Researcher: The target is the periplasmic LPS export protein LptC from Chromatiales: MRIWLLSMLMVLLGITWWFSRPEVISTTKPTAGQEPIQDHFVSGLKLRQFDTGGNLSHVLQAQQTRHYLKSGITLLQQPNYVLYTNQQPVWRIDAEKGELAQDQSLLQLLGKTIIHREGDENHPPLHILSSYRNIRPEEEYAETAAPVTVTSDQNWIESVGMQAWLKSPGRIRFLAQTRAHYVAQ

The starting design is a 92-residue minibinder: MKVKIKIDDGGAEIEVEDDEDLLDFFDLNDSDDEDIRPELDLFLGDPGFELVFKLYKKDDDDDDDEKLLFQLKITLSGDGWALEVEEFQDDE

Predicted starting complex, target first:
Amino acid sequence: MRIWLLSMLMVLLGITWWFSRPEVISTTKPTAGQEPIQDHFVSGLKLRQFDTGGNLSHVLQAQQTRHYLKSGITLLQQPNYVLYTNQQPVWRIDAEKGELAQDQSLLQLLGKTIIHREGDENHPPLHILSSYRNIRPEEEYAETAAPVTVTSDQNWIESVGMQAWLKSPGRIRFLAQTRAHYVAQ
Amino acid sequence: MKVKIKIDDGGAEIEVEDDEDLLDFFDLNDSDDEDIRPELDLFLGDPGFELVFKLYKKDDDDDDDEKLLFQLKITLSGDGWALEVEEFQDDE
Repeated sequence: MRIWLLSMLMVLLGITWWFSRPEVISTTKPTAGQEPIQDHFVSGLKLRQFDTGGNLSHVLQAQQTRHYLKSGITLLQQPNYVLYTNQQPVWRIDAEKGELAQDQSLLQLLGKTIIHREGDENHPPLHILSSYRNIRPEEEYAETAAPVTVTSDQNWIESVGMQAWLKSPGRIRFLAQTRAHYVAQ
Repeated sequence: MKVKIKIDDGGAEIEVEDDEDLLDFFDLNDSDDEDIRPELDLFLGDPGFELVFKLYKKDDDDDDDEKLLFQLKITLSGDGWALEVEEFQDDE
């Protein structure tokens, strides 16, 4: 028995189990002939991803999803994306709509998007507002070319465009037309 | 591209546009300002948030080198904030 074959099987089983963990409501359709289903809608979708140590690393939730077989994209309503570090939720990303690529390498968040970073003993909470962003989940990377506003307490930063590296500890680069206001206490 | 920096007892403001006052402050008025590239980063590490503003100058020799001319760091932690300013020169 090959260890890599067993490892690949365990990963495949994990992915299948992960996709089946959310409470999924399948649409029952009457089939009177060959009518291929082009889209499915699912309510209460929750996708969880674990790191190599078995710790929860990402959670994606949506109120409704639609999956299109031809393009392979998945449309999300009211998506919520949470990144964990050391078993704690650190980043929360909410949007009005989202599109998840078939291979899940790109999550596009559309409409008003809000990124919230949890505060801790050394860091105040932080909010990032924009009109859209592209997220690459495996890279824990987000970007937008749209106007961005970052706020933390009385401090704020505005720019056109942003790149964010969300892996702990985190880094945000502001691309153009940047204004920052920093209030001393 | 403009860069305006205002620092007082109440805090700091940074605005990135063409800023003649900044160029005068660093004695860059004789430089080709098309070679000046600003960079603004927010680091979310310990001991607190660190806002880092940098100005780079491209080398005229077309070898893709950049020289750091100016760095402003503003650190905010739970206990307060600190300001660090550093100007870099070729030592002419």

Where do they meet?

Modeller: All structures and outcomes here are computed predictions, with no assay behind them. The binder's strand 2 pairs with the target's backbone along T178 to A184, and its strand 4 pairs with I172 and F174. Binder residues E39 and D41 form salt bridges with target arginines, while L44 rests against the target's W91, R117 and I172. W91 and all residues numbered above 100 are the target's; the others we discuss are the binder's.

Researcher: Is the I14F/E15R candidate a stronger binder than the starting design?

Modeller: No, it is predicted to be about equivalent. F14 adds packing against A180, while R15 gives up the salt bridge to R179. The effects may cancel, or both may be small. The starting design remains the incumbent.

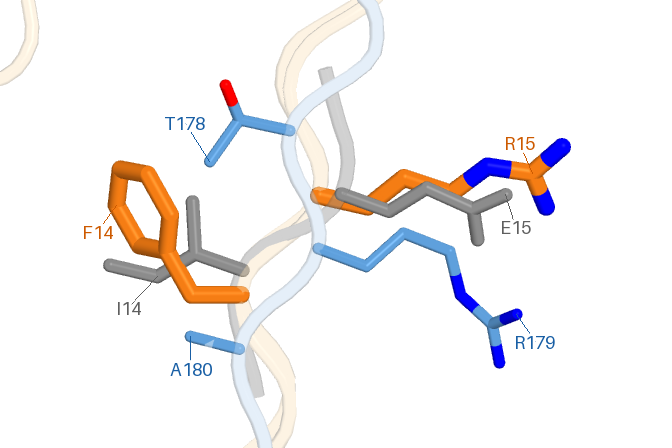
I14F/E15R near target T178, R179 and A180, with old side chains gray, new ones orange and target residues blue. In every panel, a dashed line is a polar contact in that particular model; the description keeps to bonds found in a majority of the models.

Researcher: Is binding preserved, improved or reduced following K2E/G45L?

Modeller: Greatly improved, in the prediction. The pose shifts, and strand 1 takes over from strand 2: M1 and V3 now hydrogen-bond to the backbone of A184 and Y182. E2, where lysine had no steady contact, touches V183, and L45 keeps glycine's backbone bond to H123. The new pairing may explain the gain, though neither substitution can be credited alone. This becomes the incumbent.

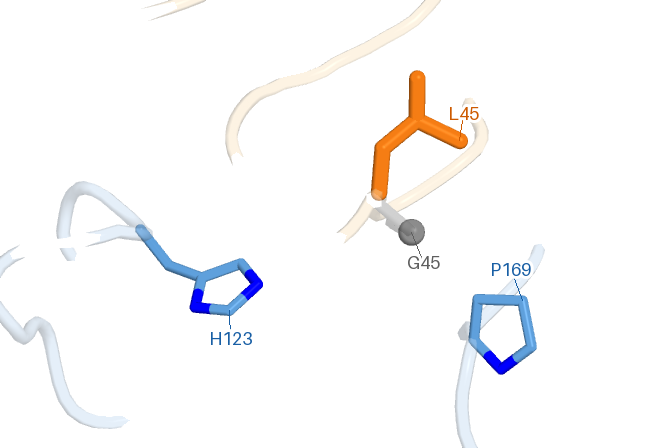
G45L beside target H123 and P169.

Researcher: What does I5V/W81F do to the strength of the complex?

Modeller: It is predicted to weaken it greatly. V5, in strand 1, keeps its backbone bond to A180 and also packs there, while F81, in strand 7, meets A184 as tryptophan does. Both side chains shrink, but the contacts don't explain the drop.

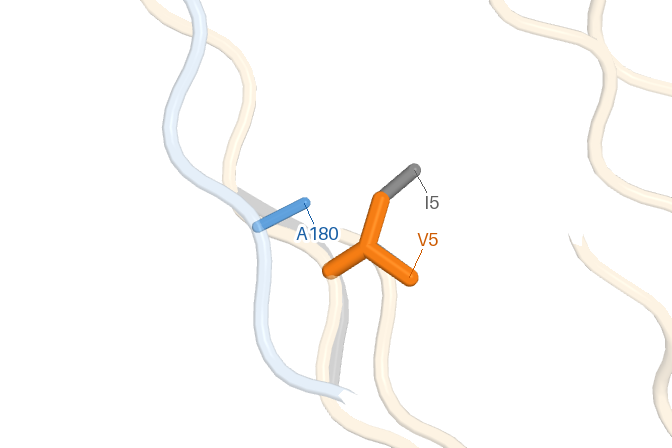
I5V beside target A180.

Researcher: How does F49P alter the interaction?

Modeller: The modelled interaction is enhanced. Phenylalanine in this loop lies against P124, whereas proline only grazes N122 and H123. Nearby, L45 gains contact with P169 and D46 hydrogen-bonds to N122, replacing contacts from P47 and G48. Proline restricts the backbone, so a better loop shape is a plausible cause. F49P joins the incumbent.

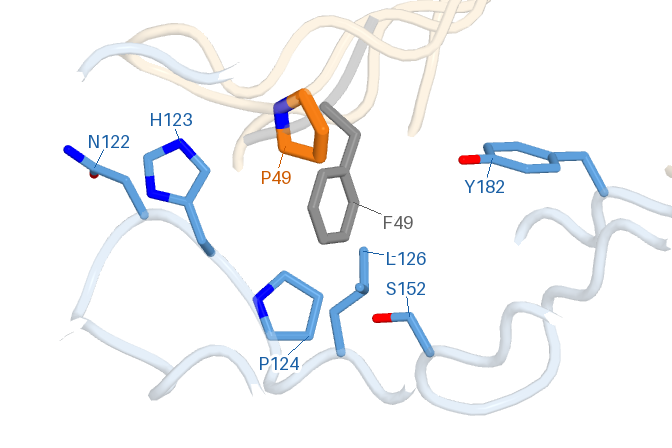
F49P near target N122, H123, P124 and L126.

Researcher: Does K6D/L44F/I74L bind more strongly than the incumbent?

Modeller: Yes, it is predicted to be stronger. D6 removes a positive charge beside R179. The F44 ring keeps leucine's contacts with W91, R117 and G170 and also reaches L126 and I172, while L74 meets Y182 as isoleucine does. Less repulsion and fuller nonpolar packing could both contribute. All three are carried forward.

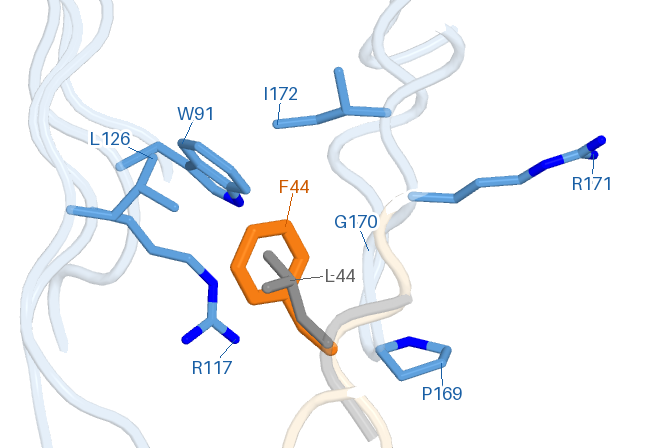
L44F among target W91, R117, L126, G170 and I172.

Researcher: Is binding preserved, improved or reduced with E2D/L40S/P47I?

Modeller: Predicted binding is sharply reduced. The shorter D2 loses the hydrogen bond to H181. S40 keeps its backbone bond to F174, but puts a small polar group against that ring in place of leucine. I47, like proline, hardly reaches the target. The first two changes are the likelier causes.

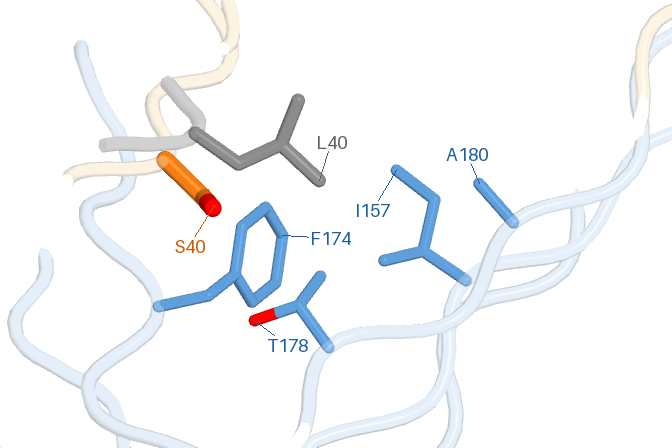
L40S near target I157, F174, T178 and A180.

Researcher: What does K4M/E39S/F44W do to the complex?

Modeller: It weakens it in the model. M4 still lies against H181, but S39 loses the salt bridge to R173. W44 picks up H123 while leaving W91 and I172, so the larger ring may fit less well. Either loss could account for the result.

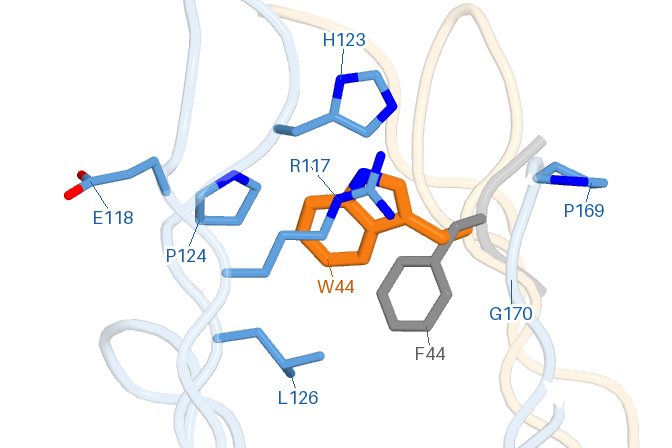
F44W near target R117, H123, L126 and G170.

Researcher: How does P38K change the interaction?

Modeller: The predicted interaction is greatly diminished, and no reliable pose emerges. P38 has no steady target contact, but it sits in strand 4 just ahead of the pairing residues. Proline may shape that strand, or lysine may be unwelcome near the target's nonpolar V148, I157 and F174.

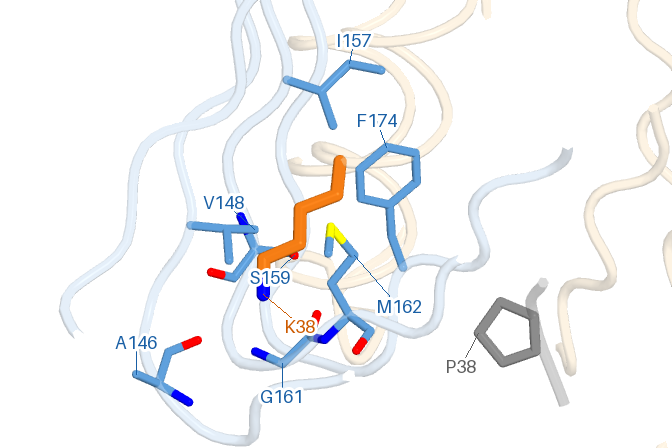
P38K laid onto the incumbent's pose, near target V148, I157, M162 and F174.

Researcher: Is K4H/I7V/L40V a stronger binder than the incumbent?

Modeller: No, it is expected to be weaker. H4 still meets H181. V7 keeps its backbone bond to T178 but stops packing there, while V40 touches both T178 and F174. The shorter valines may fill the interface less well, although neither is tested alone.

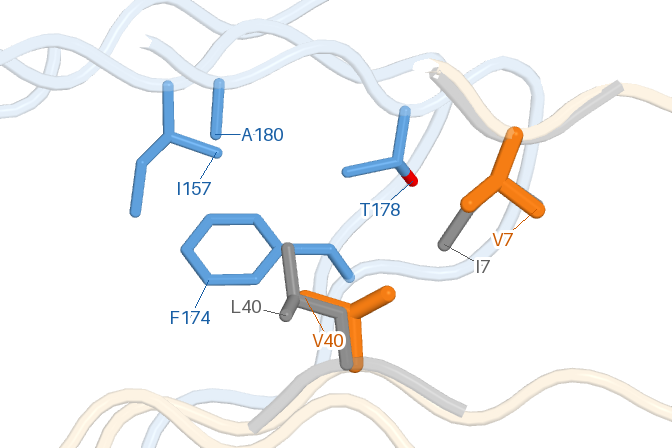
L40V and I7V near target I157, F174, T178 and A180.

Researcher: Does E2K/I7V preserve, improve or reduce binding?

Modeller: It reduces predicted binding. Restoring lysine at position 2 removes the hydrogen bond to H181 and leaves only glancing contacts. V7 keeps both its bond and its packing with T178 this time. That points toward glutamate mattering, though I7V may share the responsibility.

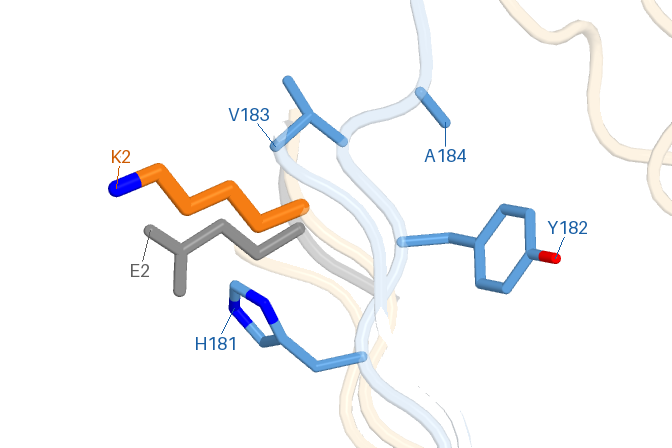
E2K beside target H181, Y182 and V183.

Researcher: What does F43I/P47D/W81P do to the strength of the complex?

Modeller: The computed complex is weaker. I43 still lies against R171, and D47 remains peripheral. P81 loses tryptophan's contact with Y182 and its backbone bond to Q185, and several strand 1 contacts go too. Proline lacks both a large ring and a backbone NH, which may loosen this end of the interface.

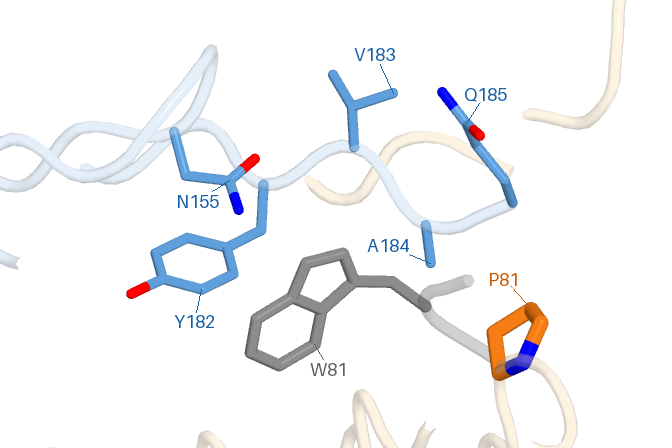
W81P near target Y182, A184 and Q185.

Researcher: How does L40F alter the interaction?

Modeller: The interaction is predicted to be diminished. Phenylalanine reaches beyond F174 to I157, T178 and A180, but L42 loses its packing on F174, and I5 its packing on A180. The ring seems to displace its neighbours, so touching more of the target brings no benefit.

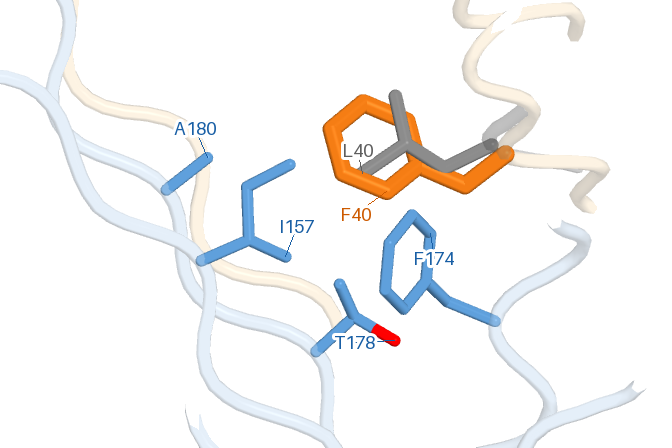
L40F among target I157, F174, T178 and A180.

Researcher: Is L40M/L42K/L76S stronger than the incumbent?

Modeller: No, it is predicted to be far weaker, with no dependable pose. In the incumbent, these leucines cover F174, I172 and P124. Placing a charged lysine against I172 and F174 is the most obvious suspect, but the three effects can't be separated.

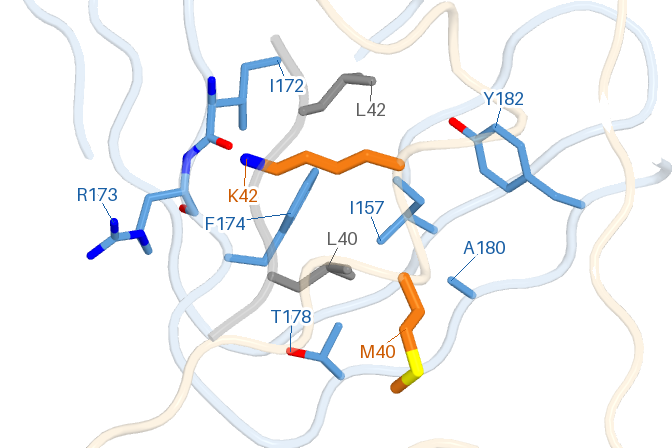
L42K and L40M laid onto the incumbent's pose, near target I157, I172 and F174.

Researcher: Is binding preserved, improved or reduced following D41K?

Modeller: Reduced, according to the model. Aspartate bridges both R171 and R173, whereas lysine merely rests against R173, and E39 loses its salt bridge too. A new bridge from D6 to R179 does not make up the difference. This single substitution suggests that the arginine pair needs an acidic partner.

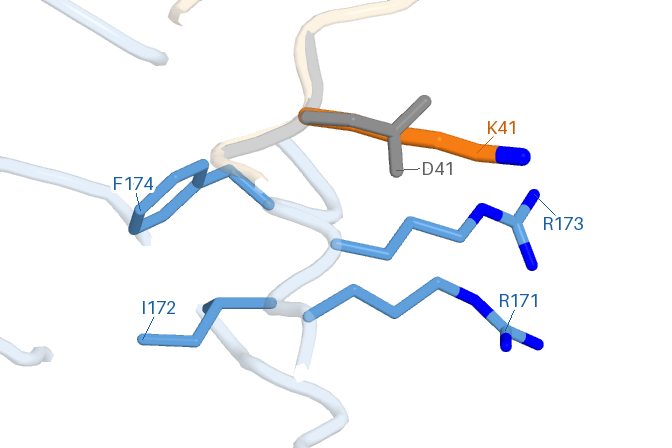
D41K facing target R171 and R173.

Researcher: What does L40F/L51A do to the complex?

Modeller: It is predicted to weaken it. F40 again spreads toward I157 and A180 while L42 loses F174. A51, in strand 5, still touches Y182. Shrinking that side chain does not appear to make useful room for the ring.

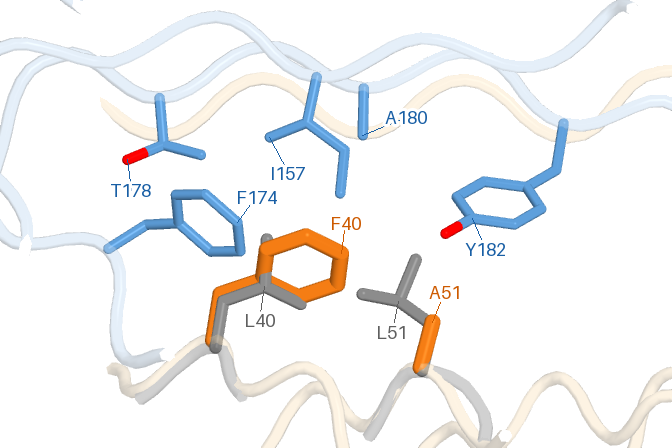
L40F/L51A with the incumbent laid onto the new pose, near target F174, A180 and Y182.

Researcher: How does E39V/F43I/W81P alter the interaction?

Modeller: The modelled interaction is greatly diminished. V39 cannot form the salt bridge to R173, I43 keeps its contact with R171, and P81 loses steady contact altogether. The pose shifts: M1 and E2 lose their hydrogen bonds, and strand 2 returns to A184. Disturbing both the arginine patch and the strand's far end may undo the strand 1 pairing.

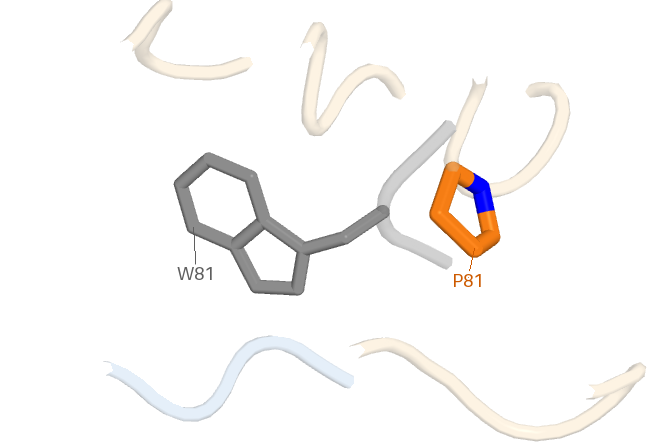
W81P with the incumbent laid onto the new pose, where no target residue is close enough to draw.

Researcher: Which design is best overall?

Modeller: The incumbent carrying K2E/K6D/L44F/G45L/F49P/I74L. It is predicted to bind far better than the starting design, with a confidently modelled interface.

Its sequence is: MEVKIDIDDGGAEIEVEDDEDLLDFFDLNDSDDEDIRPELDLFFLDPGPELVFKLYKKDDDDDDDEKLLFQLKLTLSGDGWALEVEEFQDDE

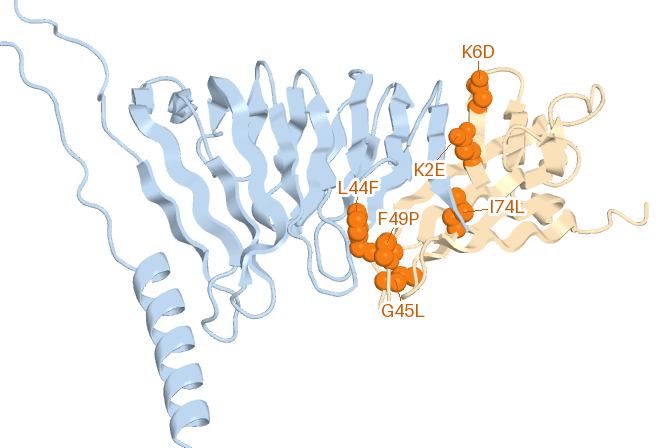
The whole final complex, with the target pale blue, the binder pale orange and side chains that differ from the start as orange spheres.

Researcher: What does this target want from a binder?

Modeller: The predictions favor backbone pairing along two target strands: binder positions 1, 3, 5 and 7 with A184, Y182, A180 and T178, and positions 40 and 42 with F174 and I172. They favor acids at 39 and 41 facing R171 and R173, glutamate at 2 beside H181, and aspartate over lysine at 6 near R179.

The preferred nonpolar side chains are isoleucine at 5 and 7, leucine at 40 and 42, phenylalanine at 44 against W91, L126 and I172, and tryptophan at 81 over Y182 and A184. Many of these preferences are inferred from combined substitutions. Proline is favored at 38 and 49 despite making little contact.

The clearest things to avoid are lysine at 38 or 41 and phenylalanine at 40. Candidates that shrink position 40, put a charge at 42, remove the acid at 39 or replace W81 also fare worse in the predictions.